Designing an antibody Fv against a PIN domain protein

The starting design is an antibody Fv that sits against a patch rich in arginine and lysine on its target, a PIN domain-containing protein from Pseudomonadota. All structures here are computed, and the effect of each substitution is inferred from prediction rather than measured.

Target: MNEGPRLIVLDTNVVLDILHFDEALTRPLRTALETGILHGAVSEATFGEWTRVLTYPVFRLSPAHQAERSATYRAWCDFFTPPAVTGVARCRDRDDQKFLDLAAGLSIPLVSKDRAVLKLRRRRHPQPLIFSPLDACAWLAGGS

Starting design: VH: EVKLQESGPSLVKPSQTLSLTCSVTGDSILSHDWSWIRQFPGNRLEYMGFVNLDGKAQYNPSLKSRISITRDTSKNQYYLDLNSVTTEDTAVYYCANDFLDYWGQGTTVTVSS VL: DIELTQSPATLSVTPGNSVSISCRASQSLEDGDGENYLFWYQQKSHESPRLLIKYASYPESGIPSRFSGSGSGTDFTLSINSVETEDLAVYFCQQDYTDIYTFGGGTKLEIK

This is the structural model for those sequences.
């Protein structure tokens, strides 16, 4: 039963694949975000990482292009103060914990490419539910 | 069901490059990181390295100057190249997923002149 | 580089008796939420390794209940209660605390 847009947390490297690199693998996610079927869930901390990454010299983005990419992702997202929750899977990569905490607090999936995050899928009942980008596309297509 | 199958030569001469293929069926190579492991005579296991979802690899430091792990997403395959082999590289070579819960059956490679 | 030391190297056992295999890590394998990144494998002759125990103590699906794992931090034990003749194998511990995994040297279980 779909009551409004589905929500998902995207780690920053997945957002880069969608918005900066326009990767073929993630195009179903991009389409869903553009049409409003899917919204990104962000906190100030996770969105702040997105805006900071856009400034990295490797991407060669002018300030105007940085602002454009920031605004595009902002338009696809809903902002949250992360709810308190217990039982959140702990990641050895401390920079990724904020994504896990947000997804777990909202009871929604996290999409990641990070090995340390993805290996948490091996736990019997991971919280939050974690997808690779390919699995996220399958989840979106199945409506479940 | 995920299935992995190693293929490649069973005999390689010293100083040559050992090249192996892992064919993956029942899952996309893009859903996991993928590993190479070898087992020496006497049963010792050595994790050689992996290739991640972006096609980037990390290697056991003991091998990093000689090893390359790559993939071909269109064939759903990933590969091991081990350069400058010696008789000490004689082993059974396994491919496996990142969880090490799915392994290939292994392929025996002998390095001998 | 995390070293795993298994002992003993070889065990001989009469079927029906119980055995324990030790694995000691050169550093703690426990993370901040108490999970221990230690795994046990069984390898029968001419087969690839088979995962038995995840996270030190959680049996993989389909593993006989006579196999159990315990321990934390640096000291871990695989226990086999009432050993059966089909349990003839080499047993390995493996750590997943670092991205480049390491294995114990193996313990060969022989049936008398």
């Amino acid at each position: 039963m779909n009551e409004g847009p589905r929500l998902i947390v995207l780690d920053t490297n997945v957002v880069l694949d969608i918005l900066h690199f326009d990767e073929a693998l993630t195009r179903p996610l991009r389409t869903a975000l553009e049409t409003g079927i899917l919204h990104g869930a962000v906190s100030e901390a996770t969105f702040g990482e997105w805006t900071r990454v856009l400034t990295y010299p490797v991407f060669r983005l002018s300030p105007a292009h940085q602002a454009e990419r920031s605004a595009t992702y902002r338009a696809w997202c809903d902002f949250f103060t992360p709810p308190a929750v217990t039982g959140v899977a702990r990641c050895r990569d401390r920079d990724d914990q904020k994504f896990l905490d947000l997804a777990a607090g909202l009871s929604i999936p996290l999409v990641s490419k990070d090995r340390a995050v993805l290996k948490l899928r091996r736990r019997r009942h991971p919280q939050p539910l974690i997808f690779s980008p390919l699995d996220a596309c399958a989840w979106l297509a199945g409506g479940s | 069901e995920v299935k992995l199958q190693e293929s490649g030569p069973s005999l390689v001469k010293p100083s040559q490059t050992l090249s192996l293929t892992c064919s993956v069926t029942g899952d996309s190579i893009l859903s996991h990181d993928w590993s190479w492991i070898r087992q020496f005579p006497g049963n010792r296991l050595e994790y050689m390295g992996f290739v991640n979802l972006d096609g980037k690899a990390q290697y056991n430091p003991s091998l990093k100057s000689r090893i390359s792990i790559t993939r071909d997403t269109s064939k759903n395959q990933y590969y091991l190249d081990l350069n400058s082999v010696t008789t000490e590289d004689t082993a059974v070579y396994y491919c496996a997923n990142d969880f090490l819960d799915y392994w290939g059956q292994g392929t025996t490679v002998t390095v001998s002149s | 580089d995390i070293e795993l030391t298994q002992s003993p190297a070889t065990l001989s056992v009469t079927p029906g008796n119980s055995v324990s295999i030790s694995c000691r890590a050169s550093q703690s394998l426990e993370d901040g939420d108490g999970e221990n990144y230690l795994f046990w494998y069984q390898q029968k002759s001419h087969e690839s390794p088979r995962l038995l125990i995840k996270y030190a103590s959680y049996p993989e699906s389909g593993i006989p209940s006579r196999f159990s794992g315990s321990g934390s931090g640096t000291d871990f034990t695989l226990s086999i209660n009432s050993v059966e003749t089909e349990d003839l194998a080499v047993y390995f511990c493996q750590q997943d605390y670092t991205d480049i995994y390491t294995f114990g040297g193996g313990t060969k279980l022989e049936i008398k």

Residues are numbered sequentially along each chain, not by an antibody scheme. Binder residues are marked heavy or light, and the rest belong to the target. Both chains surround the helical residues Arg115, Lys119 and Arg122, while the light chain also reaches Arg90, Arg92 and Arg123 in loops. Each design is made from the best so far, called the template, and judged against it.

Glutamate in place of heavy Phe50, with alanine in place of light Tyr101, likely makes a far poorer binder. Both original rings touch Arg115, and the tyrosine also hydrogen-bonds to Lys119. No reliable pose emerges, so the loss of aromatic support is only a plausible cause.

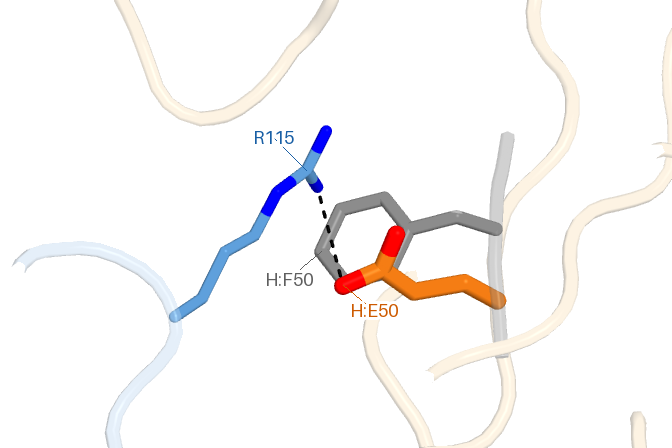
Glutamate in place of heavy Phe50 near Arg115, with the old side chain gray, the new one orange and target residues blue. In every panel, a dashed line is a polar contact in that particular model; the discussion ignores those that don't recur across predictions.

The predicted effect on binding of tryptophan in place of light Thr98 and glutamine in place of light Asp99 is a large reduction. The threonine only grazes Arg92 and Lys119, while the aspartate forms a salt bridge with Arg115. The new pose is uncertain, and either added bulk or lost charge could be responsible.

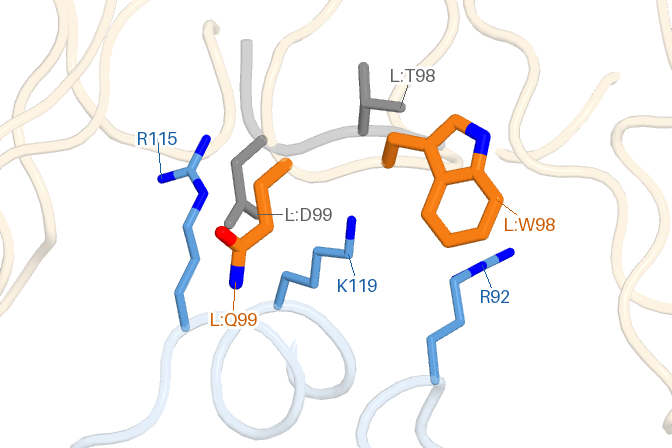
Tryptophan in place of light Thr98 and glutamine in place of light Asp99, with Arg92, Arg115 and Lys119.

It would seem that tryptophan in place of light Glu35 and glutamate in place of light Tyr58 leave predicted affinity higher. The tryptophan gives up a salt bridge to Arg123 but still lies against it. Light Glu58 reaches Arg124, where tyrosine had no stable contact, and light Tyr37 gains a hydrogen bond to Arg123. The substitutions share the credit, and this design becomes the template.

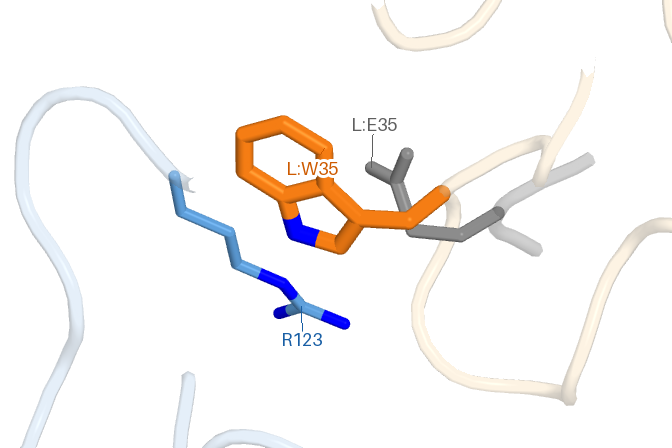
Tryptophan in place of light Glu35, beside Arg123.

Should the binder carry phenylalanine in place of heavy Asp33, its affinity is expected to rise. The aspartate pairs with Arg115, whereas the ring rests on both Arg115 and Leu118, and heavy Asp98 takes up a salt bridge to the arginine. The binder probably gains nonpolar contact while keeping that charge compensated. The phenylalanine is carried forward.

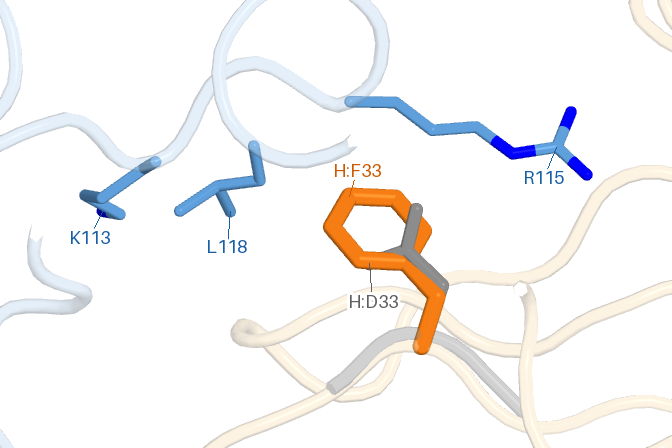
Phenylalanine in place of heavy Asp33, with Lys113, Arg115 and Leu118.

In this model, valine in place of light Trp35 and leucine in place of light Tyr97 appear to leave binding no better or worse. Valine still touches Arg123, and leucine keeps the backbone hydrogen bond to Arg92, although light Glu58 loses a salt bridge to Arg124. Neither ring seems essential. The template is unchanged.

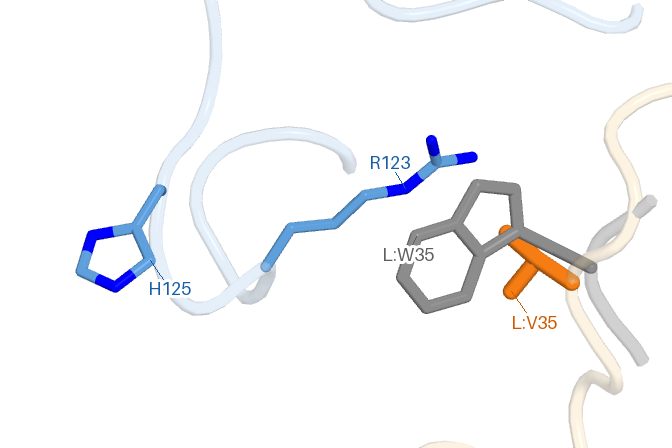
Valine in place of light Trp35, with Arg123 and His125.

Calculations indicate that valine in place of light Tyr55 and histidine in place of light Tyr97 are about neutral toward complex formation. Valine keeps the tyrosine's contact with Arg123 but not with Arg122, and histidine only brushes Arg92, losing the backbone bond. These contacts appear dispensable, and the template stays.

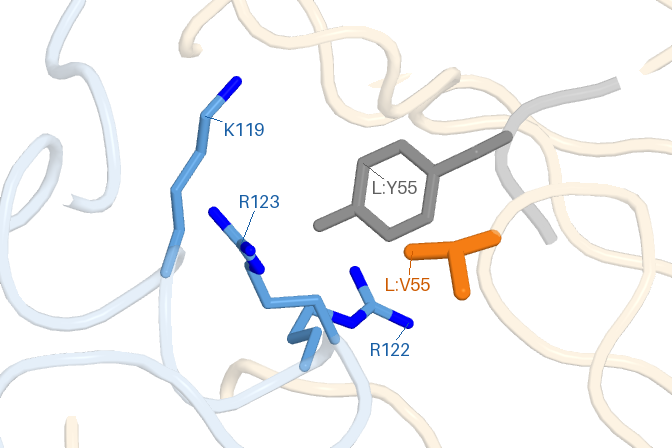
Valine in place of light Tyr55, with Lys119, Arg122 and Arg123.

Tyrosine in place of heavy Asp98 likely gives a far poorer binder. It removes the salt bridge to Arg115, and the complex cannot be modelled with confidence. This position in the third heavy-chain loop probably needs a small, acidic side chain.

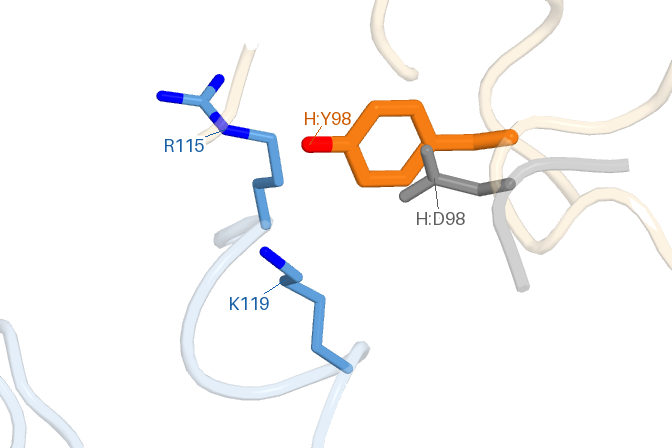
Tyrosine in place of heavy Asp98, with Arg115 and Lys119.

The computed effect of arginine in place of neighboring heavy Phe99 is a large reduction in binding. Phenylalanine lies against Lys119 and Arg122 and makes a backbone hydrogen bond to the latter. Arginine retains only the packing on Arg122 and brings a like charge close to it, so repulsion is a reasonable explanation.

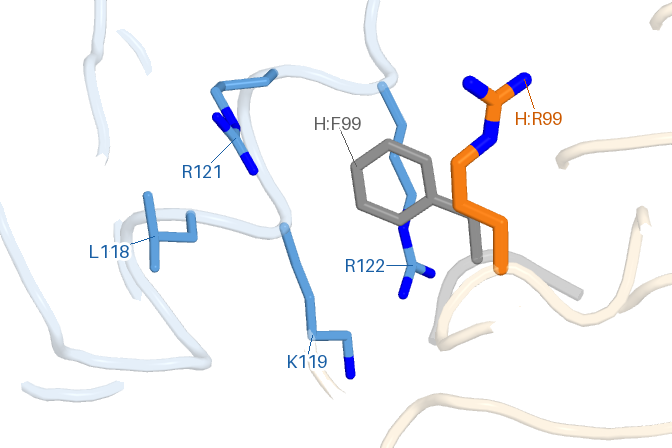
Arginine in place of heavy Phe99, with Leu118, Lys119, Arg121 and Arg122.

Asparagine in place of heavy Asp98, together with glutamate, glycine and leucine in place of light Asp31, Asp33 and Lys54 respectively, would seem to leave predicted affinity lower. Asparagine reduces the Arg115 salt bridge to a hydrogen bond, and glycine abandons Arg90 and Arg123. The pose shifts: light Glu31 moves from Arg92 to Arg90 and Arg94, and light Leu54 meets Arg121. The lost charge pairs may outweigh these gains, but no single cause is isolated.

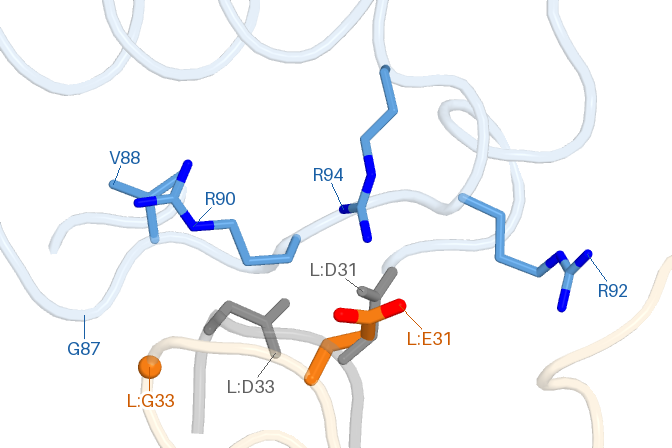
Glutamate in place of light Asp31 and glycine in place of light Asp33, with Arg90, Arg92 and Arg94 and the old binder laid onto the new pose.

Should the binder carry leucine in place of both light Gly32 and light Tyr37, valine in place of light Trp35 and glutamate in place of light Asp96, its affinity is expected to rise. Light Leu32 covers Arg90, which glycine scarcely reached, and valine stays against Arg123. Light Leu37 gives up contact with Arg92 and a hydrogen bond to Arg123. Light Glu96 loses a backbone bond to Arg92, but its longer side chain pairs with Lys119 as well as Arg122. Heavy Asp98 also gains a salt bridge to Lys119. Fuller charge pairing may explain the result, and all four substitutions enter the template together.

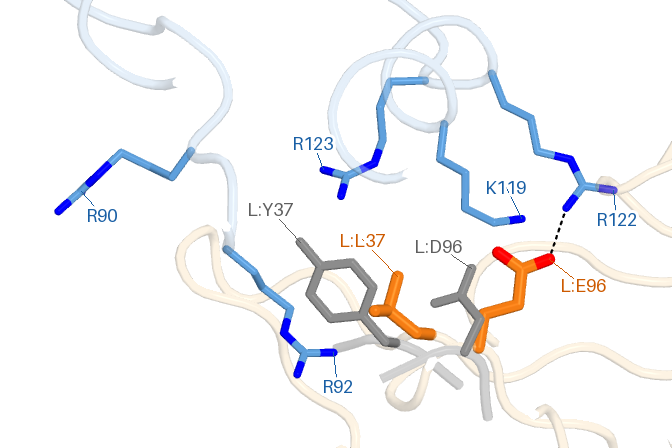
Glutamate in place of light Asp96 and leucine in place of light Tyr37, with Arg90, Arg92, Lys119, Arg122 and Arg123.

In this model, lysine in place of light Asp33 appears to leave the binder worse at binding. The aspartate touches Ala89, hydrogen-bonds to the Arg90 backbone and pairs with Arg123, while lysine merely grazes Ala89. A site between two arginines presumably favors an acid.

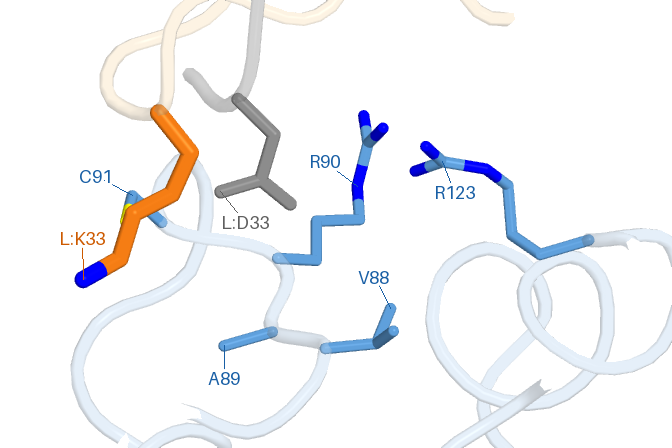
Lysine in place of light Asp33, with Ala89, Arg90 and Arg123.

Calculations indicate that arginine, serine and isoleucine in place of heavy Ser28, Leu53 and Asp54 respectively, with phenylalanine in place of light Leu32, strongly disfavor complex formation. The arginine finds no lasting partner, and the phenylalanine lies on Arg92 instead of Arg90. Lys113 loses both the leucine's packing and the aspartate's salt bridge, a possible cause among several.

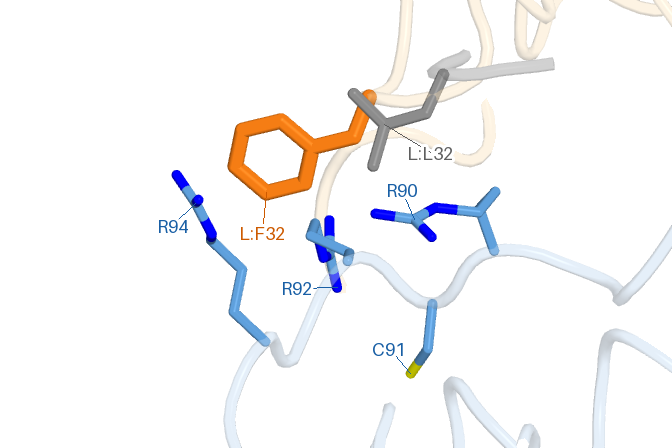
Phenylalanine in place of light Leu32, with Arg90, Cys91, Arg92 and Arg94.

Tryptophan in place of heavy Asp54, with serine in place of light Glu96, likely makes a far poorer binder. Tryptophan rests on Asn13 and Lys113 and removes a like charge near Asp17, but forfeits the Lys113 salt bridge. Serine pairs with neither Lys119 nor Arg122. The new packing apparently cannot make up for losing both acids.

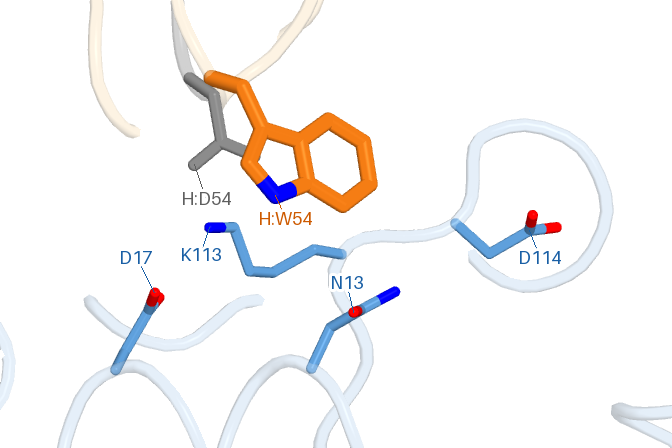
Tryptophan in place of heavy Asp54, with Asn13, Asp17, Lys113 and Asp114.

The predicted effect on binding of tyrosine in place of heavy Phe50 and glycine in place of heavy Asp98 is a large reduction. Tyrosine still lies against Arg115, but glycine loses the salt bridges to Arg115 and Lys119. Glycine is the likelier cause, since the other designs lacking this aspartate also fare worse.

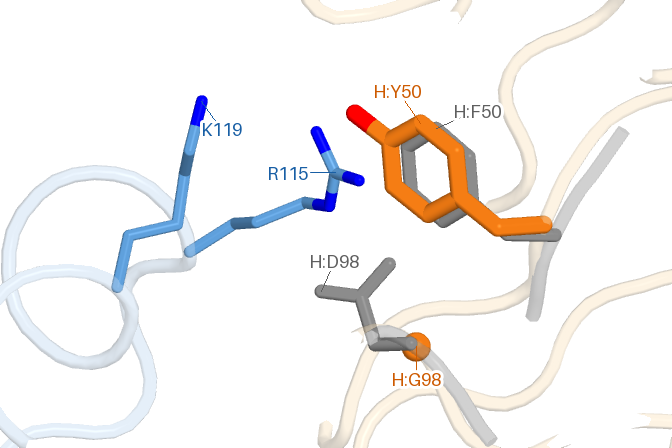
Tyrosine in place of heavy Phe50 and glycine in place of heavy Asp98, with Arg115 and Lys119.

It would seem that aspartate in place of heavy Phe99 leaves predicted affinity about where it was. It keeps the backbone bond and packing with Arg122, and trades packing on Lys119 for salt bridges to both residues. A ring and an acid appear to serve similarly here, unlike arginine. The template is retained.

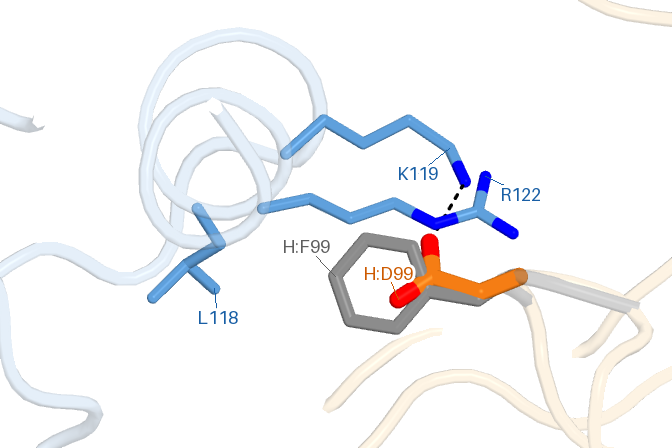
Aspartate in place of heavy Phe99, with Leu118, Lys119 and Arg122.

The best design therefore carries heavy Phe33 and light Leu32, Val35, Leu37, Glu58 and Glu96. Its interface is modelled with confidence, and it is predicted to bind far better than the starting design.

Best design: VH: EVKLQESGPSLVKPSQTLSLTCSVTGDSILSHFWSWIRQFPGNRLEYMGFVNLDGKAQYNPSLKSRISITRDTSKNQYYLDLNSVTTEDTAVYYCANDFLDYWGQGTTVTVSS VL: DIELTQSPATLSVTPGNSVSISCRASQSLEDLDGVNLLFWYQQKSHESPRLLIKYASEPESGIPSRFSGSGSGTDFTLSINSVETEDLAVYFCQQEYTDIYTFGGGTKLEIK

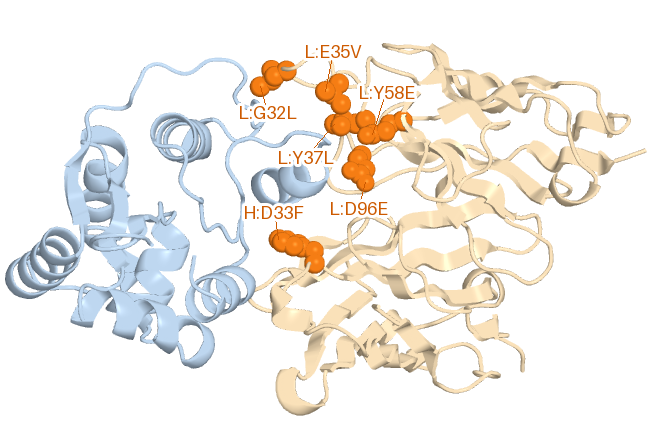
The whole final complex, with the target pale blue, the binder pale orange and side chains that differ from the start as orange spheres.

For this target, the predictions favor acids that pair with its positive charges, flanked by rings that lie along the arginine and lysine side chains. Heavy Asp98 serves Arg115 and Lys119, and light Asp33 serves Arg90 and Arg123. Light Glu96, facing Lys119 and Arg122, and heavy Asp54, facing Lys113, also look worth keeping, although neither is changed alone. Around Arg115, phenylalanine is preferred to aspartate at heavy 33, alongside heavy Phe50 and light Tyr101. Heavy 99 accepts phenylalanine or aspartate, and light 35, 55 and 97 tolerate smaller side chains. The changes to avoid are a positive charge at heavy 99 or light 33, and the removal of an acid whose partner is left uncompensated.